The binder covers a largely helical surface of an HTH MarR-type domain-containing protein from Rhodobacterales. The patch is rich in arginine and lysine, with aromatic rings, a proline-containing loop and a few aliphatic side chains among the charges. All structures and binding effects described here are computed, and none has been measured.

Target: MKNQADQIEAEAAATLLERMIRDIYGDKGSSAVQPLQWSILRYLRKTPADRNELRWIARYLGLTRAPVARALKTLESRGYVEQAISPADNRTKTVSLTVEGREKLNEDPIKVIADRILSLPKAEKLQFIRSIRTISLNLKSAPDDSNSKDPPSGG

Starting binder, 69 residues: SFLKVMKSKKFKELVKLFAGDEGLKKFKKLYKKYEKNPFKDFTDEEHDFSMKIMQIIGFDELEEYENNQ

Computed backbone of the complex, before any changes:
Amino acid sequence: MKNQADQIEAEAAATLLERMIRDIYGDKGSSAVQPLQWSILRYLRKTPADRNELRWIARYLGLTRAPVARALKTLESRGYVEQAISPADNRTKTVSLTVEGREKLNEDPIKVIADRILSLPKAEKLQFIRSIRTISLNLKSAPDDSNSKDPPSGG
Amino acid sequence: SFLKVMKSKKFKELVKLFAGDEGLKKFKKLYKKYEKNPFKDFTDEEHDFSMKIMQIIGFDELEEYENNQ
Repeated sequence: MKNQADQIEAEAAATLLERMIRDIYGDKGSSAVQPLQWSILRYLRKTPADRNELRWIARYLGLTRAPVARALKTLESRGYVEQAISPADNRTKTVSLTVEGREKLNEDPIKVIADRILSLPKAEKLQFIRSIRTISLNLKSAPDDSNSKDPPSGG
Repeated sequence: SFLKVMKSKKFKELVKLFAGDEGLKKFKKLYKKYEKNPFKDFTDEEHDFSMKIMQIIGFDELEEYENNQ
């Protein structure tokens, strides 16, 4: 084994990352927007309209279409999204944010972590961003990420 | 517009920050392709990379930044 102390530290850091992400979604009340639903709202905010179809949303999230379609129905029933027949292809639907959906994103839990990153001194913040980039691009010992843009290291 | 944001100096700086020099090189090739025929000739890999960049950087957030400069 390489260095057992280094391994312990790295696994502890990874545990903190996993916990931090999980904690921002802590309130699971029946009226709360769920993690998958937040992911869909973020996607719609950040993506050009010609990629706002169920197939592209599901592809980006690494999910099959069924759970995404169910989440979209819930978001639509709550007034956060609309679905319409695609003008380019009447066999598909486009998805768009409503005004209410765009406003709901002001409450996005990801902002809690973003604010913590912003609180770092500038040099530490930039180094943290570079480190996350390096880790995300170089996952040699991790399982393949079928939805990643990074070249798979072993498939 | 989407193309206008993708041309901006700040957008390219963010691509370099979040995807490195190799990511910026990939982005420049994709931009030339997109400018000619938007998304039409993208391979699956090129599509997935462009979506990752857009989702990390965020088109609306950058547009707000540019408007406030």

At the start, binder helix 2 lies against the target's L126, I129 and R133, helix 4 runs across the region from Y43 to Y60, and helix 5 meets R45 and R102. Each mutant is compared with the parent, the best design so far.

## Mutant 1

In terms of binding the target, K16D, E45T, D48E and E64R are predicted to make the binder inferior to the parent. In the parent, D48 and E64 form salt bridges with the target's R59 and R45. The mutant has no reliable pose, but arginine at 64 would plausibly repel its former partner.

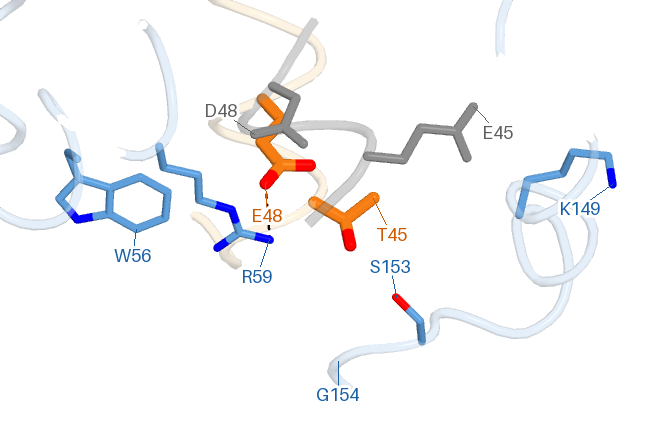
D48E and E45T near target W56 and R59, with old side chains gray, new ones orange and target residues blue. Only one of the repeated predictions is pictured each time, with dashes for its possible hydrogen bonds; the discussion ignores those that don't recur across predictions.

## Mutant 2

E45A, F49M and Q55E in the binder are predicted to weaken binding. Only Q55 has steady contacts in the parent, hydrogen bonding to the target's Y43, K46 and T47. Glutamate cannot donate a side-chain hydrogen bond, which may matter, though the new pose is uncertain.

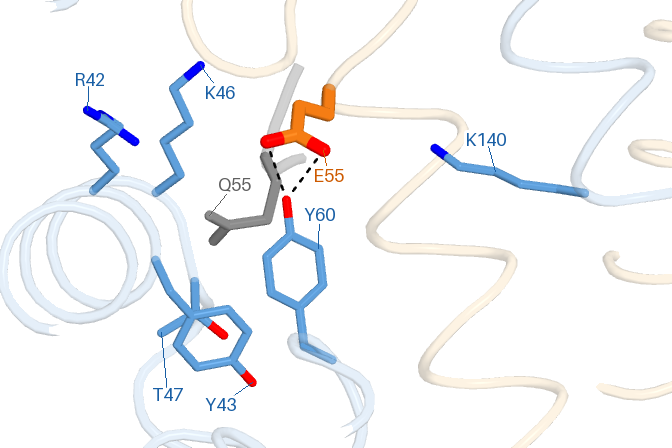
Q55E among target Y43, K46, T47 and Y60.

## Mutant 3

For A19G, H47L and Q55M, the prediction is unfavorable. The changes remove polar groups that bond to the target, H47 to R51 and Q55 to Y43 and T47, while glycine may loosen helix 2. Without a dependable pose, these effects cannot be separated.

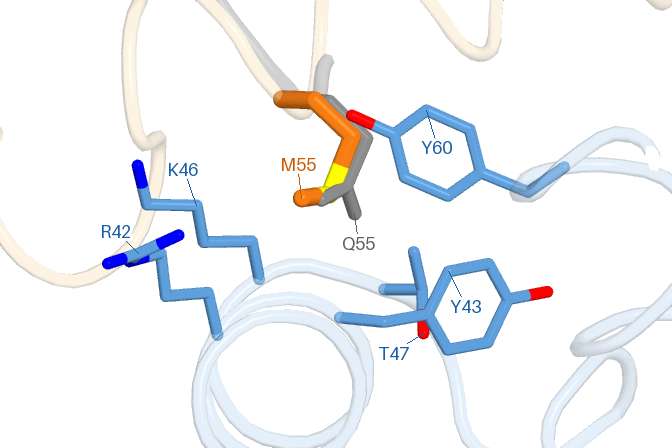
Q55M beside target Y43, K46 and Y60.

## Mutant 4

The predicted consequence of H47Q, F59Y and D60W is greatly weakened binding. The parent's H47 rests on target R51 and W56, and its D60 pairs with R45 and R102. Tryptophan may be too bulky at 60, but the model does not settle on a placement.

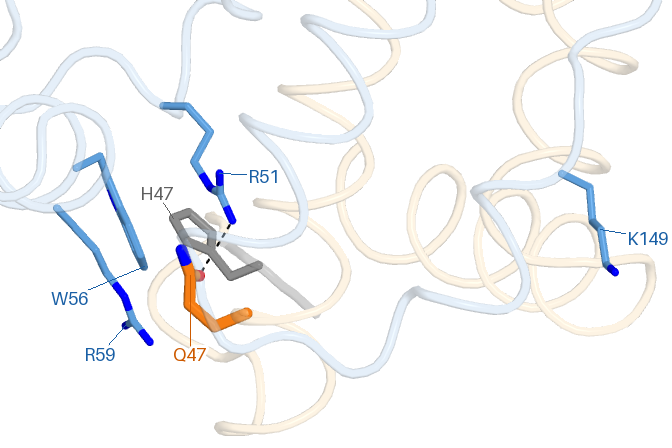
H47Q near target R51, W56 and R59.

## Mutant 5

With K16R, L17I, F18M and D48L, the binder is expected to bind less avidly. The changes reshape the pair that touches target L126 and I129, and remove the acid facing R59. Either could contribute, since no trustworthy pose emerges.

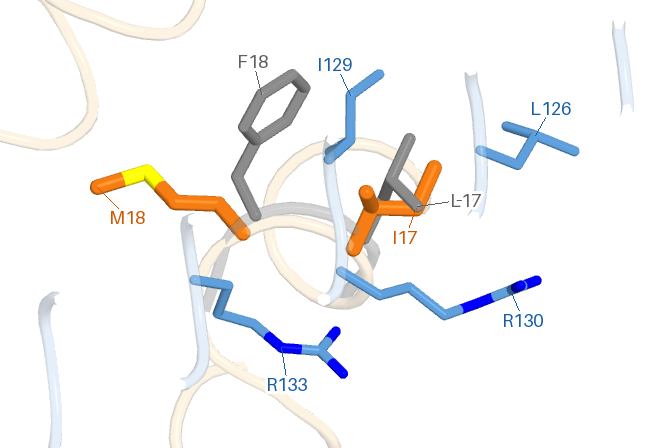
L17I and F18M, laid onto the parent's pose, by target L126, I129 and R133.

## Mutant 6

The predicted effect of H47L, Q55A and D60S on binding is favorable, and this mutant becomes the parent. L47 keeps the contact with target W56 but loses R51, and A55 retains only Y60. S60 gives up salt bridges to R45 and R102 and hydrogen bonds to the backbone of target K46 and T47.

The pose shifts, and the binder's F59 also bonds to the K46 backbone. Smaller side chains may let the two main chains approach. H47L also appears in the weaker mutant 3, so the credit belongs to the combination.

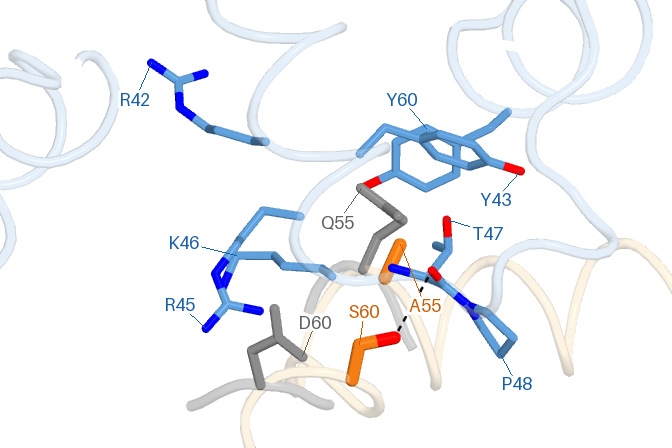
Q55A and D60S near target Y43, K46, T47 and Y60.

## Mutant 7

For binding the target, M51D, K52R and E63K are predicted to leave the binder far inferior to the parent. There, M51 lies against target W56, R59 and Y60, and K52 against L137. Losing the methionine's packing may be costly in this setting, but no reliable pose is available to check.

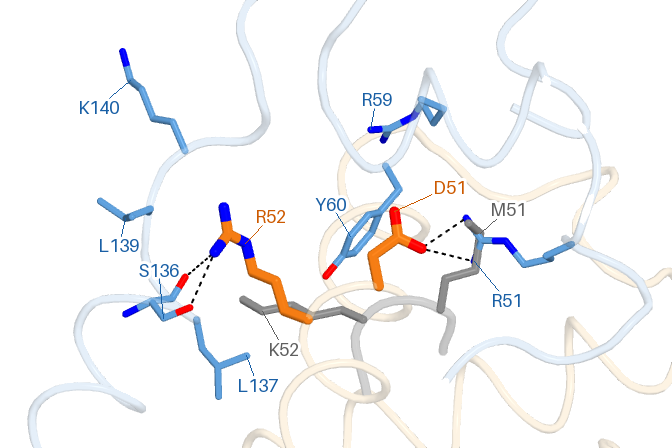
M51D and K52R near target R51, R59, Y60 and L137.

## Mutant 8

D44S, L47K and E64K are predicted to weaken binding sharply. S44 replaces a salt bridge to target R59 with hydrogen bonds, while K47 still touches W56. K64 loses the bridges to R45 and R102 and puts a positive charge beside R45. Making the binder more positive against this basic surface is the likely problem.

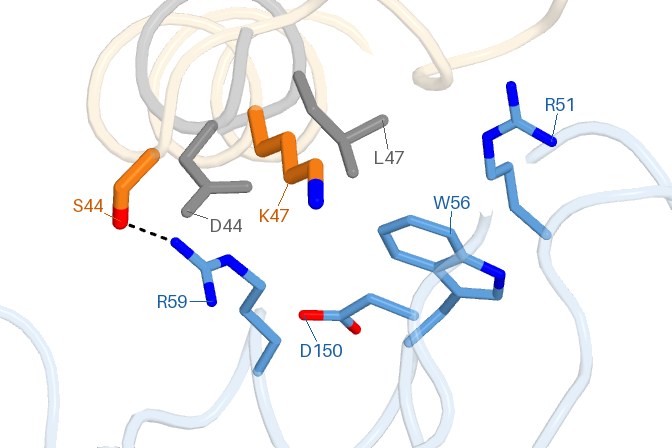
L47K and D44S by target R51, W56 and R59.

## Mutant 9

M54F, F59M and E61Q come out strongly unfavorable in the prediction. Binder positions 54 and 59 both lose their packing on target P48, although M59 keeps the backbone bond to K46. Neutral Q61 forfeits salt bridges to R45 and K46. This loop seems to need both nonpolar cover and nearby negative charge.

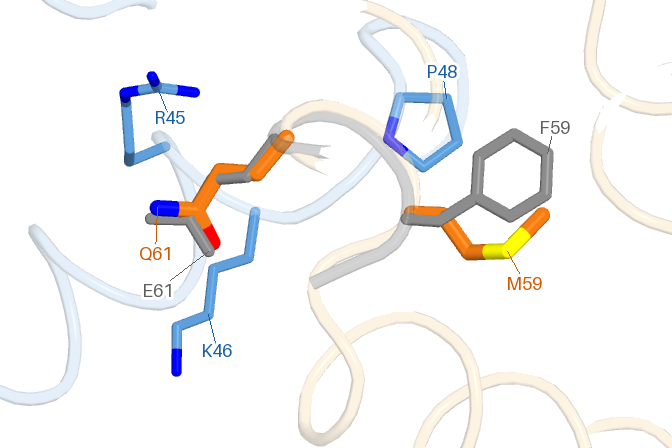
E61Q and F59M beside target R45, K46 and P48.

## Mutant 10

The expected consequence of D44E, K52R, I53V and M54F is strengthened binding, and all four are carried forward. The longer E44 pairs with target R55 as well as R59, and touches W56. R52 leaves L137 to bond with the target's R59 backbone and lie on Y60, despite the like charge of K140 nearby. V53 has no steady contact.

In the shifted pose, F54 packs against target P48, which it does not do in mutant 9. Its fit apparently depends on its neighbors.

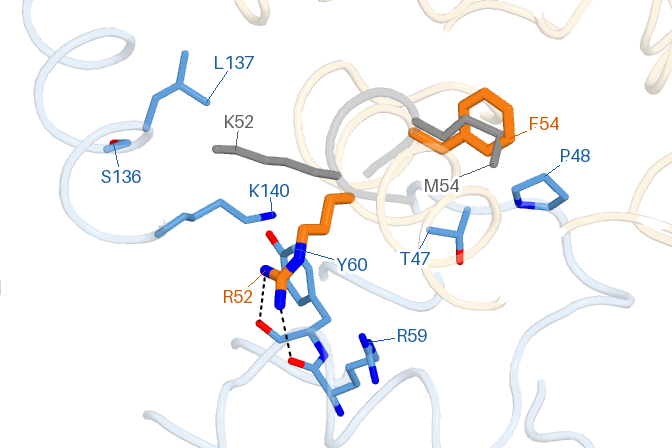
K52R and M54F near target P48, R59, Y60 and K140.

## Mutant 11

With E44D, F54L and A55Q, the binder is predicted to bind far less avidly. The parent's A55 sits against target Y43 and Y60, where glutamine may no longer fit, and a shorter acid at 44 may not reach R55. The mutant's pose is too uncertain to tell.

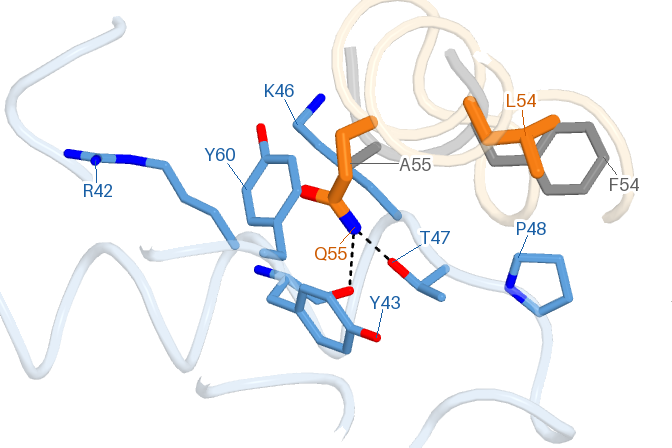
A55Q and F54L by target Y43, P48 and Y60.

## Mutant 12

The computed effect of L17F, G23Y and D48W is strongly detrimental. Large rings replace the leucine on target L126 and I129, a glycine with no steady contact, and the acid that bridges target R59 and K140. Crowding and lost charge pairing are plausible causes, though the binder finds no clear position.

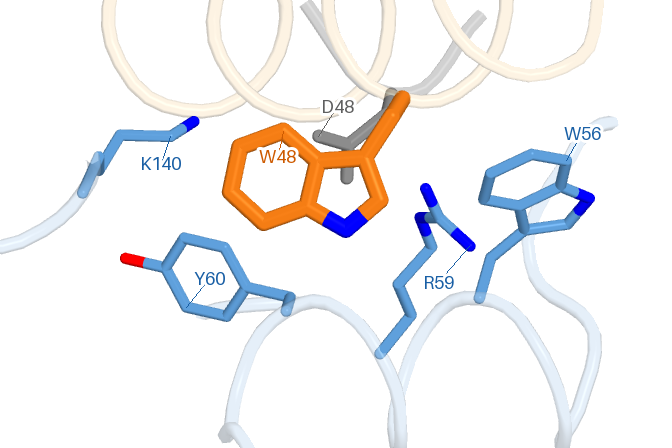
D48W, laid onto the parent's pose, near target R59 and K140.

## Mutant 13

In terms of predicted binding, K10L, M51D and F54L make the binder superior to the parent, which it replaces. D51 trades methionine's packing on target T47 and R51 for salt bridges to R51 and R59, and touches Y60. L54 keeps P48 covered, and L10 has no steady contact. The pose shifts, bringing binder Y34 to target D50 and binder F39 to W56.

An acid suits a site between two arginines. Yet M51D and F54L also appear in the much weaker mutants 7 and 11, respectively, so their value seems to depend on context.

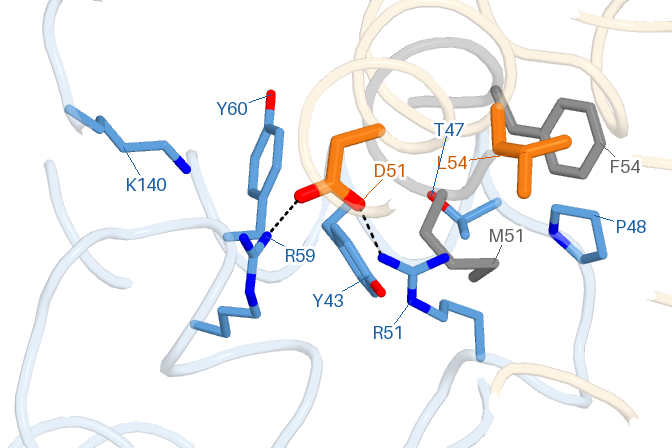
M51D and F54L near target P48, R51, R59 and Y60.

## Mutant 14

F18I, E44G, A55F and I56A are predicted to weaken binding greatly. They remove the acid facing target R59, shrink side chains resting on I129 and Y60, and push a ring toward Y43 and Y60. With the pose unresolved, no single cause stands out.

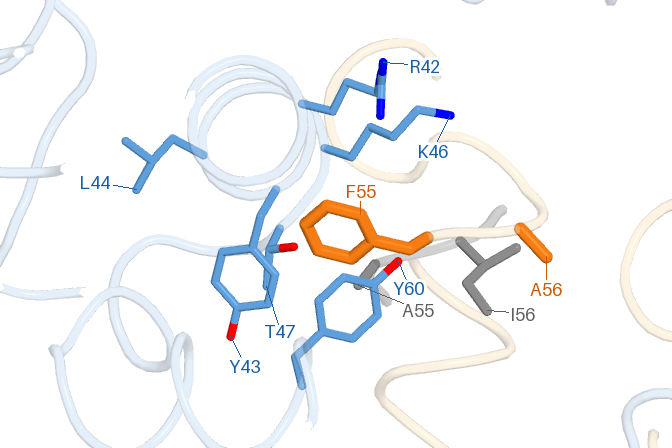
A55F and I56A, laid onto the parent's pose, by target Y43, K46 and Y60.

## Mutant 15

For L17D, D51R and A55Y, the computed verdict is strongly unfavorable. No credible pose results, but each looks mismatched to the target: an acid on L126 and I129, a positive charge between R51 and R59, and a ring where alanine meets Y43 and Y60.

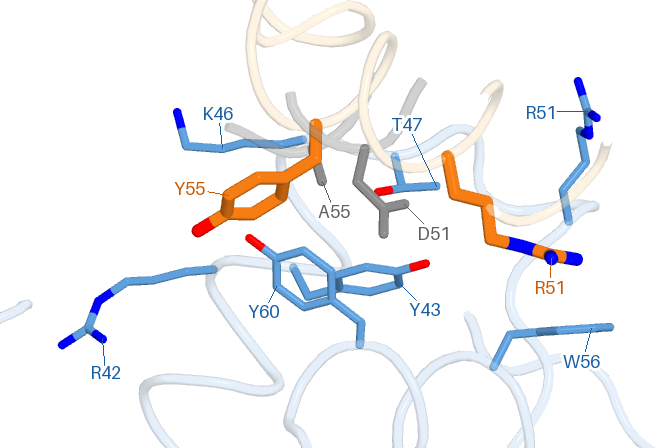
A55Y and D51R among target Y43, R51 and Y60.

## Mutant 16

The predicted consequence of F39M, L47P and L54V is much weaker binding. The parent's F39 and L47 both touch target W56, and L54 covers P48. Proline probably disrupts helix 4, although there is no firm pose to confirm it.

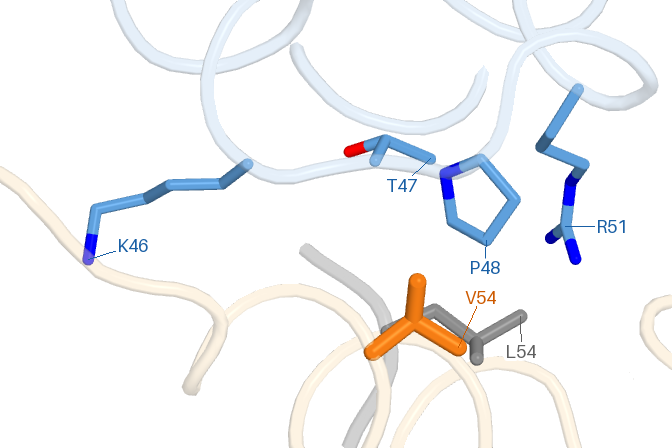
L54V, laid onto the parent's pose, beside target T47 and P48.

## Mutant 17

With F18M, E44K and A55D, the binder is expected to bind far less avidly. Lysine reverses the charge that pairs with target R59, and aspartate puts a charge against Y43 and Y60. Both are plausible liabilities, though the placement is uncertain.

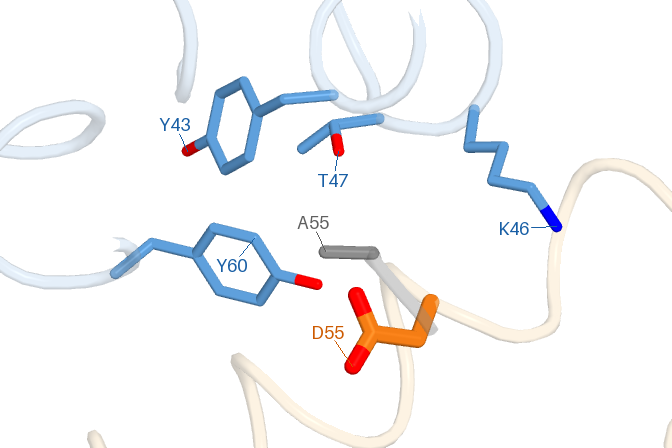
A55D near target Y43, K46 and Y60.

## Mutant 18

The modelled effect of L17I, Y34N and G58D is strongly detrimental. I17 loses target L126, I129 and R133, and N34 loses D50. D58 gains a salt bridge to target R45, but binder I56 loses its backbone bond to K46. One new charge pair apparently cannot offset these losses.

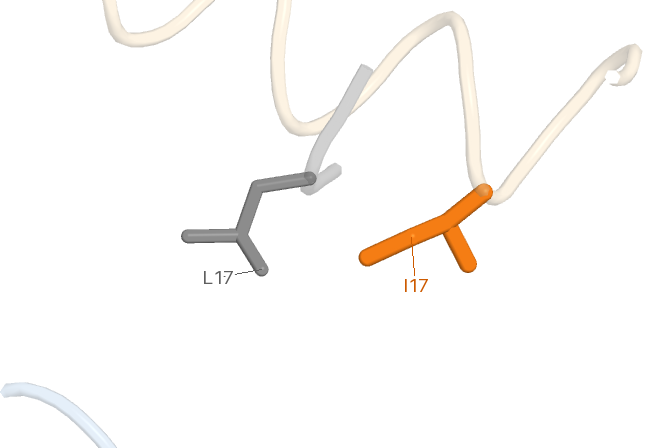
L17I, with the parent laid onto the new pose and no target residue close enough to draw.

## What the target wants

Mutant 13 is the best design overall, with a confidently modelled interface and far better predicted binding than the start.

Final binder: SFLKVMKSKLFKELVKLFAGDEGLKKFKKLYKKYEKNPFKDFTEEELDFSDRVLAIIGFSELEEYENNQ

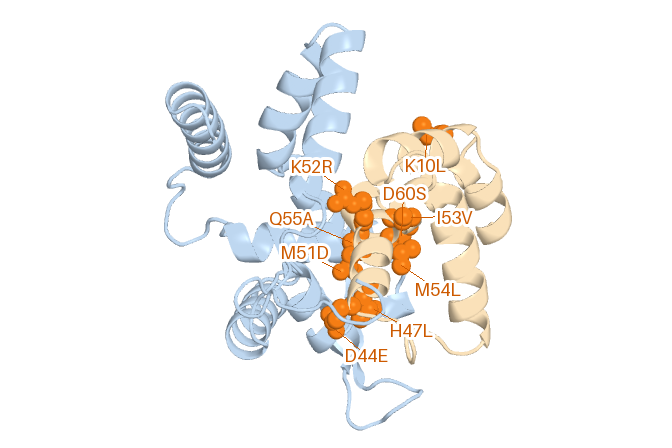
The final complex, with the target pale blue, the binder pale orange and side chains that differ from the start as orange spheres.

Since every mutant combines changes, individual preferences remain inferences. The predictions favor acids facing the target's basic residues: binder E44, D48 and D51 around R59, with D48 also reaching K140 and D51 reaching R51, and binder E61 and E64 against K46, R45 and R102.

They favor nonpolar side chains between these charges: binder L17 and F18 on the target's L126 and I129 patch, F39 and L47 on W56, L54 and F59 on P48, and I56 on Y60. Small residues appear to suit binder positions 55 and 60, with alanine against target Y43 and Y60 and serine beside the K46 and T47 backbone. Binder Y34 adds a hydrogen bond to target D50.

The predictions argue against positive charge at binder positions 44, 51 and 64, bulky or charged residues at 55, replacing L17 or D48, and proline within helix 4.